# Side-chain changes in a minibinder against an HNH endonuclease

The target was a NUMOD4 motif-containing HNH endonuclease from Mycobacteriaceae.

Target sequence: MPNATAQESWRPIPGFEGFYDVSDQGRIRTVSRMVPTNGGQRRVAERIRTLDTNKAGYKIITLSKGGVRSVKSVHPLVLEAFVGPRPPGMEACHWDGDKGNNALSNLRWDTKRANEQDAVRVGARKLFADQAECPQGHERSEANTYRNPNTGAQMCRECSRIASRAWKAKHHPAREP

Starting binder sequence: MTIKEAKEYIKYFKAFIKRRKEILKNLEEYKEFYKEQGEKGFDGLEYWLNQYESTKNAIKRKEALLKLFKEILKKLEK

Computed backbone of the complex, before any changes:
Amino acid sequence: MPNATAQESWRPIPGFEGFYDVSDQGRIRTVSRMVPTNGGQRRVAERIRTLDTNKAGYKIITLSKGGVRSVKSVHPLVLEAFVGPRPPGMEACHWDGDKGNNALSNLRWDTKRANEQDAVRVGARKLFADQAECPQGHERSEANTYRNPNTGAQMCRECSRIASRAWKAKHHPAREP
Amino acid sequence: MTIKEAKEYIKYFKAFIKRRKEILKNLEEYKEFYKEQGEKGFDGLEYWLNQYESTKNAIKRKEALLKLFKEILKKLEK
């Protein structure tokens, strides 16, 4: 089991509040709730959902609300939940070009042009600076890096802490970490 | 380090700097949008600031490396 719960932050998916949450590691979970059955209602427990991968390599998931099924790409949901709605003219982009790495630290809103010019590779090796730091400039030490075993996403723990502190400060301003 | 390797690093640093400067320009263009989202309860402005500062720092670091590798290439070509 990943130890993501120690540093993983969860937020409601906009438009699916009370049904699904998304994490800053690119995971999706069901929200515990009562659902109709033939004999009344039952509790559906919180559960981490398995993601699919489309032909282009993006992680996707089917979400249901009110009997309507919607196929969603995961990376925009992460940005929408943590950063805010997509700015006009922009799309969700991966800093390192790895479409399977949907950690918030690897995502940004940017133009299609900026997204299409991802990486220029140097010969047989990556430069030490790109290997040593997350896109936000935090060290890629083993202590600061978590890899989600379900999606393979590599995530910067410090970026996750920043997102979590911002959430807590907004909703629990009297608390100190 | 060979001349070819030094030239490959220089090419990479130049491309990295160009790409990050474009990203920085887009971040600056959309700053007010993210401020508005922060007023609506999202963490957009704090995330924007972290992205902006980190991008500036990454450009600065790669510019220093570019200057260094240009000096290395000059010495190798002597």
């Amino acid at each position: 089991m990943p130890n993501a719960t120690a540093q993983e932050s969860w937020r409601p998916i906009p438009g699916f509040e009370g049904f699904y949450d998304v994490s800053d590691q690119g995971r999706i979970r069901t929200v515990s709730r009562m659902v109709p059955t033939n004999g009344g209602q039952r509790r559906v427990a919180e559960r981490i959902r398995t993601l699919d991968t489309n032909k282009a390599g993006y992680k996707i998931i089917t979400l249901s609300k009110g009997g309507v099924r919607s196929v969603k790409s995961v990376h925009p949901l992460v940005l929408e939940a943590f950063v805010g709605p997509r700015p006009p003219g922009m799309e969700a982009c991966h800093w390192d070009g790895d479409k399977g790495n949907n950690a918030l630290s690897n995502l940004r809103w940017d133009t299609k042009r900026a997204n299409e010019q991802d990486a220029v590779r140097v010969g047989a090796r990556k430069l030490f600076a790109d290997q040593a730091e997350c896109p936000q400039g935090h060290e890629r030490s083993e202590a600061n890096t978590y890899r989600n075993p379900n999606t393979g996403a590599q995530m910067c723990r410090e970026c996750s802490r920043i997102a979590s502190r911002a959430w807590k400060a907004k909703h629990h301003p009297a608390r100190e970490p | 380090m060979t001349i070819k390797e030094a030239k490959e690093y220089i090419k990479y640093f130049k491309a990295f700097i160009k790409r990050r400067k474009e990203i920085l320009k887009n971040l600056e263009e959309y700053k007010e949008f993210y401020k508005e989202q922060g007023e609506k309860g999202f963490d957009g402005l704090e995330y924007w600031l972290n992205q902006y500062e980190s991008t500036k720092n990454a450009i600065k670091r790669k510019e220093a490396l570019l200057k260094l590798f240009k000096e290395i290439l000059k010495k190798l070509e002597k």

All structures and binding outcomes described here were computed, and none was confirmed by experiment.

## Candidate 1

The p.Arg20Glu, p.Gln37Met, p.Gly44Asp and p.Gln51Ile variant was predicted to be a far weaker binder than the incumbent, the starting design. Binder Arg20 and Gln51 had rested against target Trp95, and Gln51 had hydrogen-bonded to target Leu107 and Gln136, which isoleucine's side chain cannot do. Binder Gly44, whose backbone bonded to target Val83, may have had little room for aspartate. No reliable pose emerged, and the four effects were inseparable.

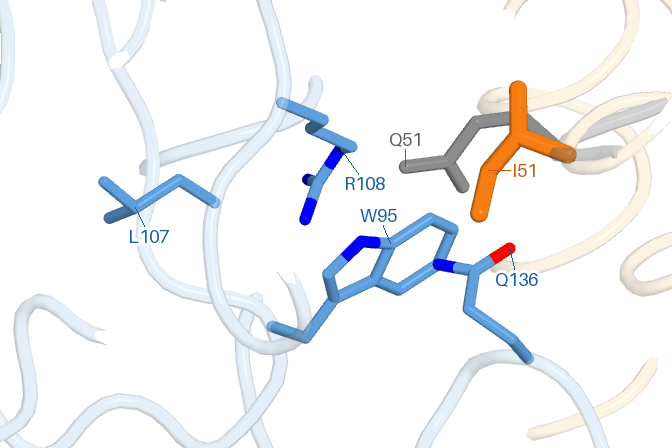
The p.Gln51Ile change laid onto the earlier pose beside target Trp95, Leu107, Arg108 and Gln136, with the old side chain gray, the new one orange and target residues blue. Throughout, dashed lines are the polar contacts of just the one model drawn; only those that persist from model to model count as bonds in the text.

## Candidate 2

Carrying p.Tyr47Gln, the binder was expected to attach far less firmly. Tyr47, on its second helix, had lain against target Val83 and Leu104 while hydrogen-bonding to the backbone of Leu104 and Leu107. Glutamine probably lacked the reach and broad nonpolar face to do both, although its placement was uncertain. The incumbent stayed.

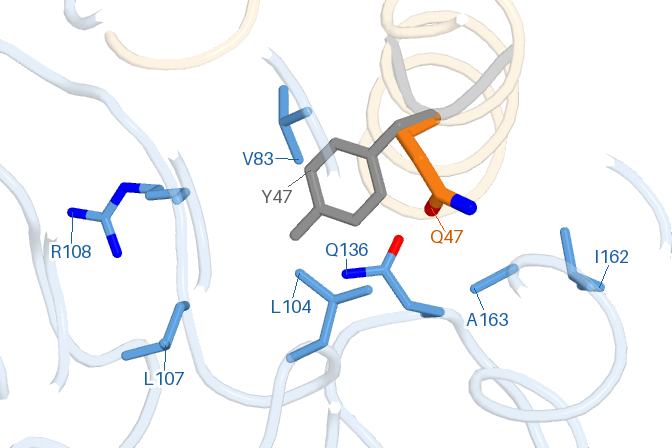
The p.Tyr47Gln change laid onto the earlier pose near target Val83, Leu104 and Leu107.

## Candidate 3

Modeled together, p.Phe16Arg, p.Gly41Gln and p.Arg61His appeared to impair binding and were set aside. Binder Phe16 and Gly41 had only grazed the target, whereas Arg61 had formed a salt bridge with target Glu133. Histidine, shorter and mostly uncharged, might have given up that pairing, but no dependable pose confirmed this.

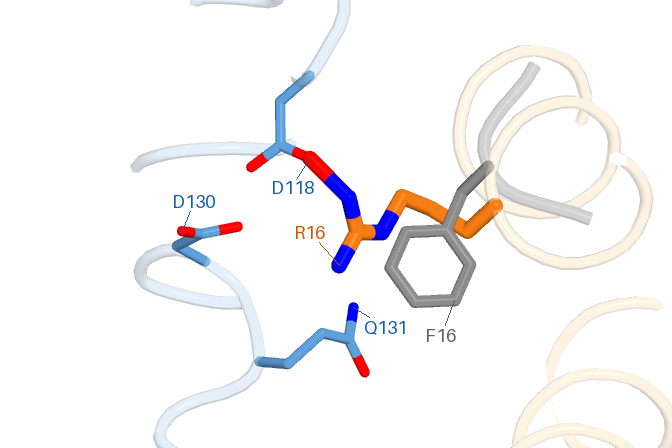
The p.Phe16Arg change with target Asp118, Asp130 and Gln131.

## Candidate 4

The p.Tyr30Asp, p.Phe33Tyr and p.Asp43Pro variant was predicted to be a weaker binder than the incumbent and was dropped. Binder Tyr30 had covered target Pro87 and Met90, a nonpolar patch ill-suited to aspartate, with Phe33 alongside on Pro87 and Pro88. Proline also removed the charge that paired binder position 43 with target Arg11. The pose was unresolved, and no single cause could be assigned.

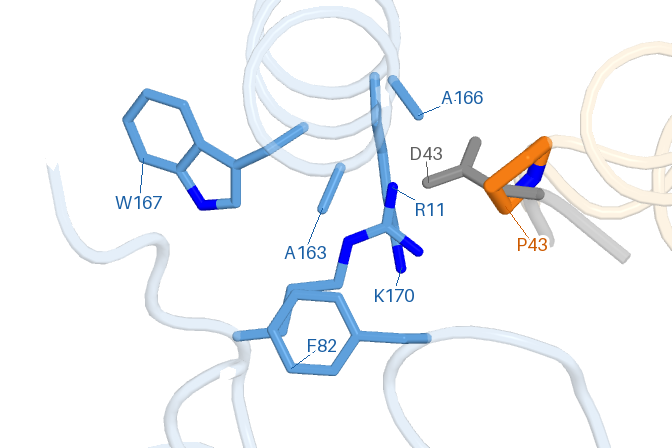
The p.Asp43Pro change with target Arg11, Phe82 and Ala166.

## Candidate 5

With p.Arg19Lys, the binder was expected to attach about as firmly, and the incumbent remained. Binder Arg19 had hydrogen-bonded to target Gln117 and formed a salt bridge with Asp118. Lysine instead bonded to the backbone of target Ala114 and approached the like-charged Arg108. The original salt bridge therefore seemed dispensable.

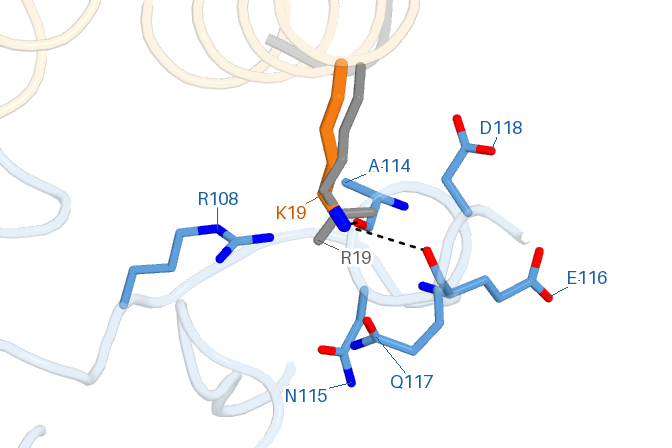
The p.Arg19Lys change with target Arg108, Ala114, Gln117 and Asp118.

## Candidate 6

The combination of p.Tyr30Leu, p.Gln37Asn, p.Lys62Met and p.Glu71Lys appeared in the model to impair binding and was not kept. Leucine preserved nonpolar character at binder position 30 but lacked tyrosine's ring and the hydroxyl available to the target's Pro88 backbone. Methionine could not reproduce the salt bridge from binder Lys62 to target Asp130. Either loss could have contributed, but the complex was too uncertain to tell.

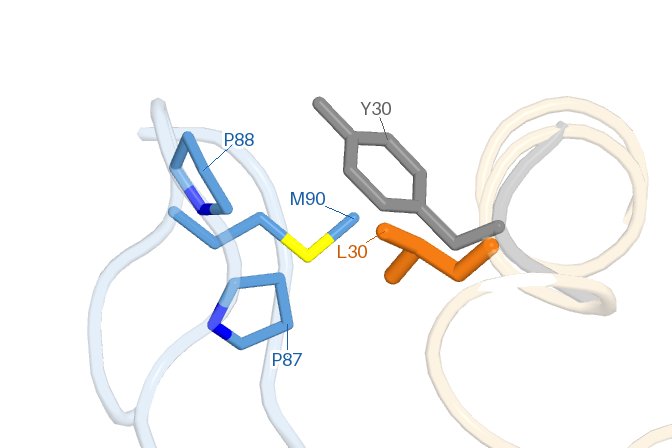
The p.Tyr30Leu change laid onto the earlier pose near target Pro87, Pro88 and Met90.

## Candidate 7

The p.Phe13Leu, p.Asn26Tyr and p.Thr55Phe variant was predicted to be a weaker binder, so the incumbent stood. Binder Phe13 had leaned on target Leu127, Asn26 had hydrogen-bonded to target Asp110 and Thr111, and Thr55 had skimmed target Trp95. A bulky ring in place of asparagine's compact amide may have disrupted those bonds, though no trustworthy pose was obtained.

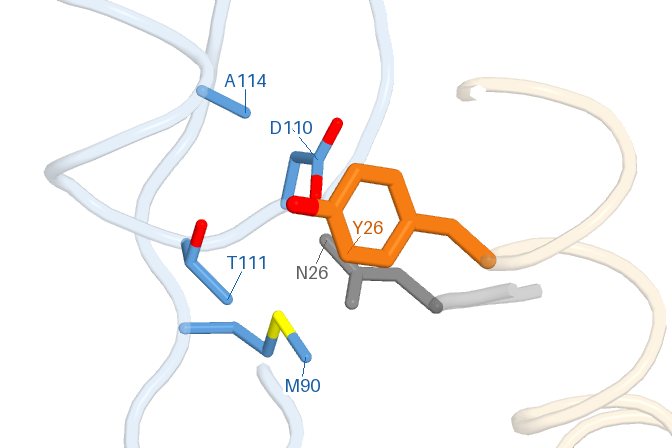
The p.Asn26Tyr change with target Met90, Asp110, Thr111 and Ala114.

## Candidate 8

Carrying p.Asp43Pro, p.Leu45Ala, p.Glu46Gln and p.Trp48Gln, the binder was expected to attach more firmly, and it became the incumbent. Its Pro43 met target Arg11 without the former salt bridge, and Gln46 lost glutamate's contact with target Ala166. Binder Leu45 and Trp48 had made no steady contact, but Ala45 now brushed target Phe82 and Val83, and Gln48 lay against Val83 and Arg108.

The pose shifted, bringing binder Phe42 onto target Ala81. Smaller side chains may have let the second helix settle differently, though no change was isolated. Pro43, also present in candidate 4, was evidently acceptable in this company.

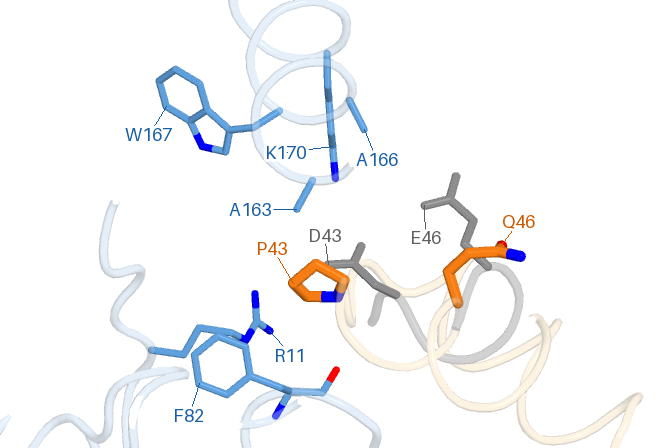
The p.Asp43Pro and p.Glu46Gln changes with target Arg11, Phe82 and Ala166.

## Candidate 9

Modeled together, p.Glu22Gln, p.Ile23Thr and p.Phe42Asp appeared to impair binding severely and were discarded. Binder Glu22 had touched target Arg113 and Ala114, Ile23 had sat against target Trp95 and Arg108, and Phe42, in the loop, had spanned target Ala81 through Gly84. Making the latter two polar plausibly weakened two nonpolar anchors at once, although the new arrangement was undetermined.

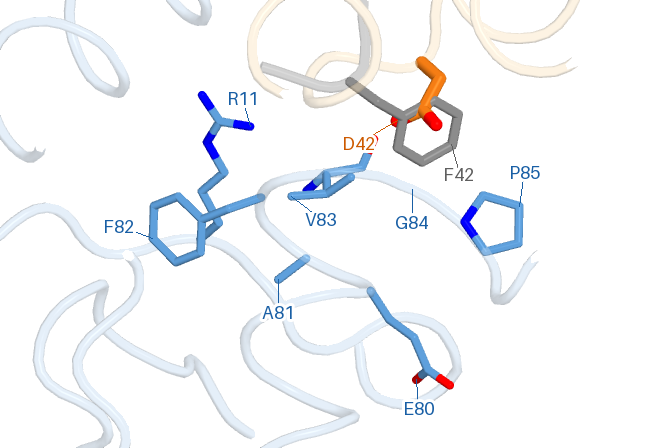
The p.Phe42Asp change with target Ala81, Phe82, Val83 and Gly84.

## Candidate 10

The p.Ser54Asn variant was predicted to bind much like the incumbent, which was retained. Asparagine kept serine's contact with target Gln136 but lost its hydrogen bond to the Pro135 backbone. That bond seemed to contribute little.

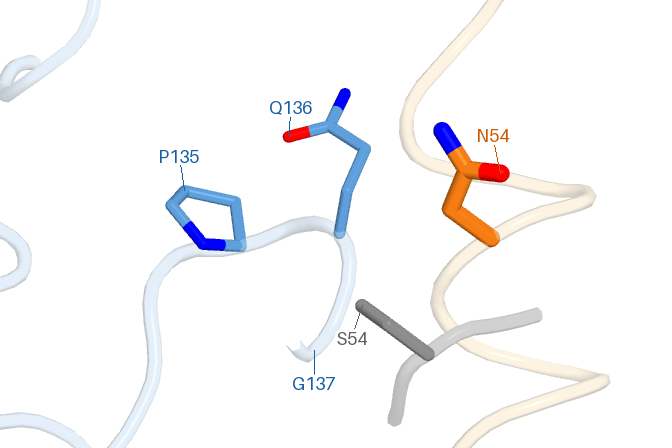
The p.Ser54Asn change with target Pro135, Gln136 and Gly137.

## Candidate 11

With p.Tyr12Glu, p.Arg19Leu and p.Pro43Ser, the binder was expected to attach with similar firmness, leaving the incumbent in place. Binder Glu12 reached target Val122, whereas tyrosine had only skimmed Phe128, and Ser43 traded target Arg11 for light contact with Phe82 and Trp167. Binder Leu19 rested on target Ala114, giving up arginine's bonds to Glu116 and Asp118. Position 19 again looked tolerant, although gains and losses might have canceled.

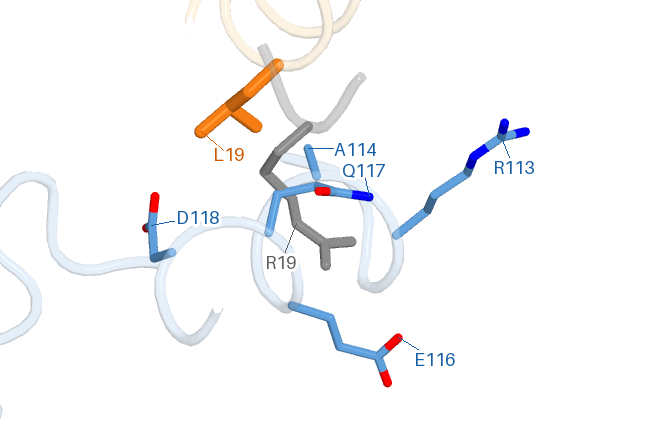
The p.Arg19Leu change with target Ala114, Glu116 and Asp118.

## Candidate 12

Modeled alone, p.Tyr34Lys appeared to impair binding and was not adopted. The binder's tyrosine had lain against target Val83, whereas lysine hydrogen-bonded to that residue's backbone. Nearby, binder Tyr30 left target Met90 and gained Trp109. The new bond apparently did not repay the lost aromatic packing.

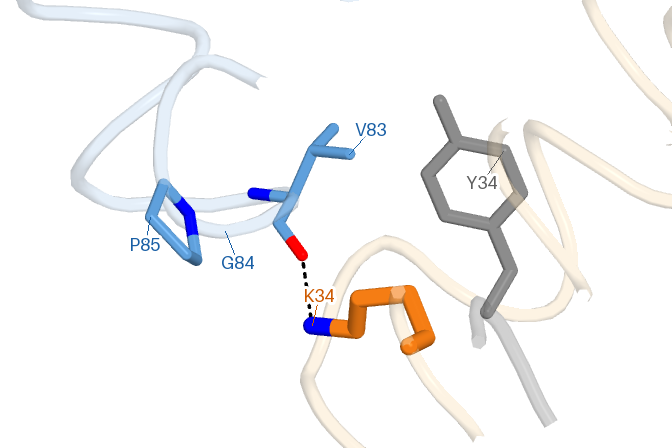
The p.Tyr34Lys change near target Val83, Gly84 and Pro85, with the old binder laid onto the new pose.

## Candidate 13

The p.Phe16Val, p.Asn50Phe, p.Gln51Asn and p.Lys62Leu variant was predicted to be a far weaker binder than the incumbent and was dropped. Binder Phe16 and Lys62 had no steady contacts in the incumbent, while Asn50 grazed target Gln136 and Gln51 met target Trp95. Crowding at position 50 or shorter reach at 51 was conceivable, but without a credible pose the contacts did not explain the size of the loss.

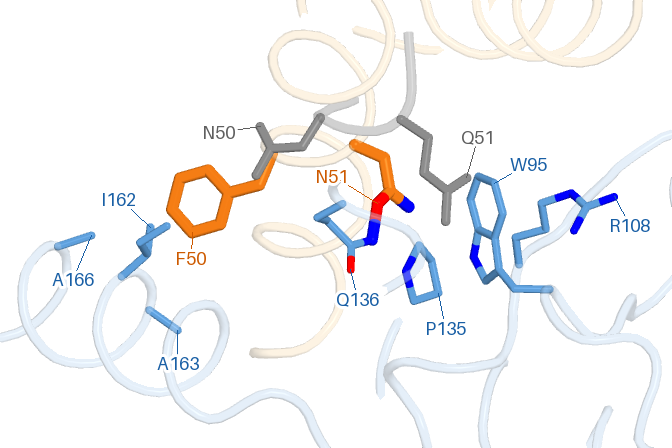
The p.Gln51Asn and p.Asn50Phe changes with target Trp95, Pro135 and Gln136.

## Candidate 14

Carrying p.Tyr30Glu, p.Tyr34Ile and p.Gln51Ile, the binder was expected to attach far less firmly, and the incumbent stayed. The replaced residues had contacted target Pro87 and Met90, Val83, and Trp95, respectively. Removing both rings probably stripped much of the first helix's nonpolar contact, consistent with earlier losses involving those positions. The variant could not be placed reliably.

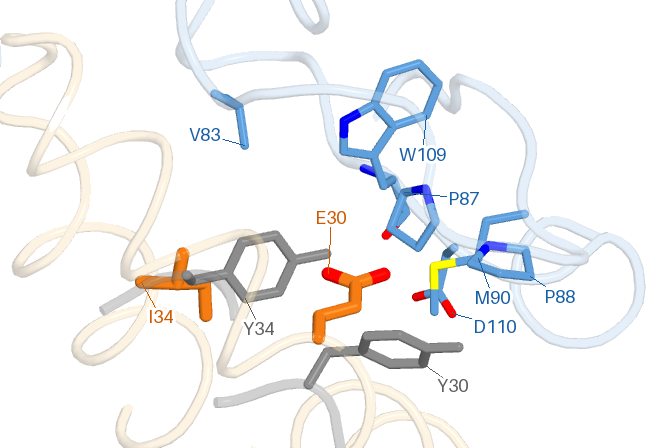
The p.Tyr30Glu and p.Tyr34Ile changes laid onto the earlier pose near target Val83, Pro87 and Met90.

## Candidate 15

The combination of p.Phe33Asn, p.Phe42Met and p.Arg61Met appeared in the model to impair binding severely and was set aside. Binder Asn33 lost phenylalanine's hold on target Pro85 and Pro87. Binder Met42 kept target Phe82 and Val83 and gained Arg11, but released Ala81 and Gly84, while Met61 lost a faint contact with target Glu133. Flat rings may have suited this proline-rich stretch better, though neither was tested alone.

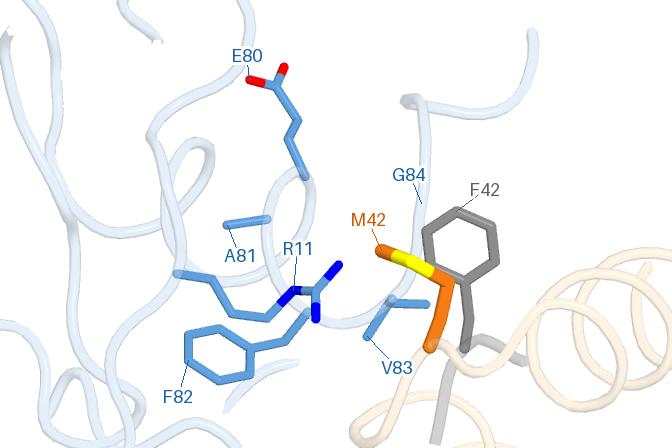
The p.Phe42Met change with target Arg11, Ala81, Phe82, Val83 and Gly84.

## Candidate 16

The p.Glu39Lys, p.Pro43Tyr and p.Tyr52Ile variant was predicted to be a stronger binder than the incumbent and replaced it. Binder Tyr43 kept proline's contact with target Arg11 and added Phe82, partners well suited to an aromatic ring. Binder positions 39 and 52 made no steady target contact before or after. Tyrosine was thus the likeliest contributor, although indirect effects of the other changes remained possible.

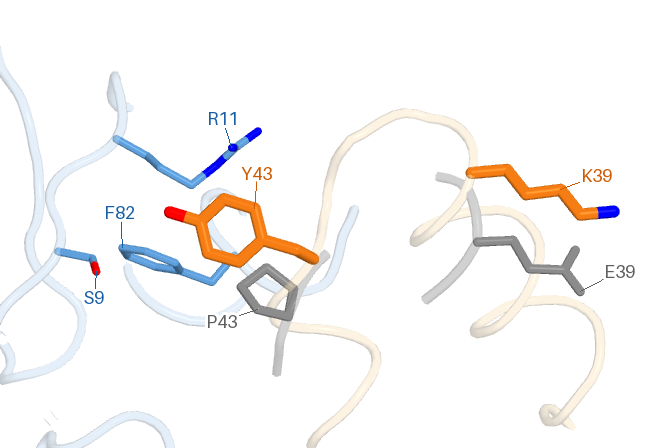
The p.Pro43Tyr and p.Glu39Lys changes with target Ser9, Arg11 and Phe82.

## Candidate 17

With p.Gly38Thr, the binder was expected to attach more firmly, and this became the incumbent. Neither glycine nor threonine made steady contact with the target, so direct contacts did not explain the gain. Elsewhere, binder Lys11 reached target Val120, Phe33 reached Gly84, and Gln37 bonded to the Val83 backbone, while binder Arg19 lost a salt bridge to target Asp130. Replacing flexible glycine may have adjusted the end of the first helix.

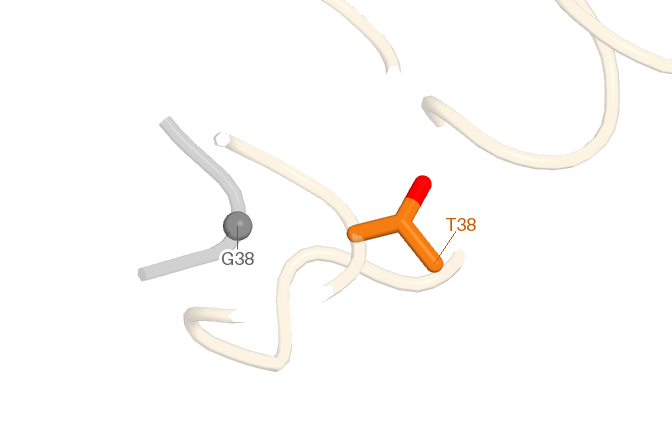
The p.Gly38Thr change, with no target residue close enough to be drawn.

## The resulting design

Candidate 17 was the best overall, predicted to bind far better than the start through a confidently modeled interface. It carried p.Gly38Thr, p.Glu39Lys, p.Asp43Tyr, p.Leu45Ala, p.Glu46Gln, p.Trp48Gln and p.Tyr52Ile.

Final binder sequence: MTIKEAKEYIKYFKAFIKRRKEILKNLEEYKEFYKEQTKKGFYGAQYQLNQIESTKNAIKRKEALLKLFKEILKKLEK

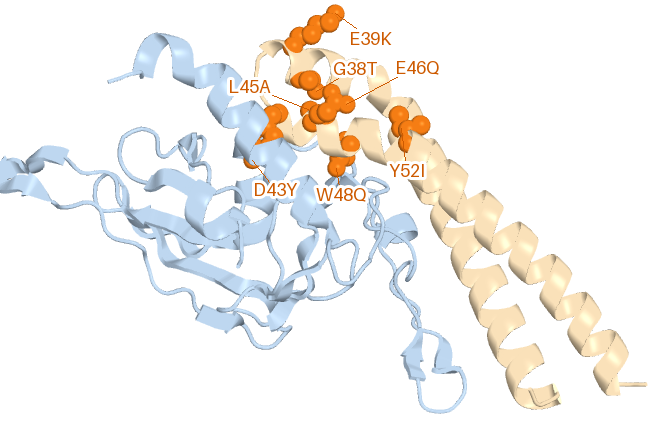
The final complex, with the target pale blue, the binder pale orange and side chains that differed from the start as orange spheres.

## What the predictions favored

The predictions favored aromatic binder residues along the target's Ala81 to Met90 stretch and around Leu104. Single changes supported Tyr47, finally against target Leu104 and Cys159, and Tyr34, against Val83. Grouped changes suggested keeping rings at binder positions 30, 33 and 42, and tyrosine at 43, which ultimately hydrogen-bonded to target Asp24 and touched Phe82 and Leu104.

Grouped evidence also favored binder Ile23 and Gln51 beside target Trp95, Asn26 bonding to target Asp110 and Thr111, and small residues at 44 and 45. Binder Arg61 and Lys62 ended in salt bridges with the target's Asp130 and Glu133 patch, though their individual value was untested. Positions 19 and 54 tolerated the substitutions tried, and threonine was preferred to glycine at 38. The main thing to avoid was trading the binder's interface rings for charged or smaller polar side chains, even where a new hydrogen bond resulted.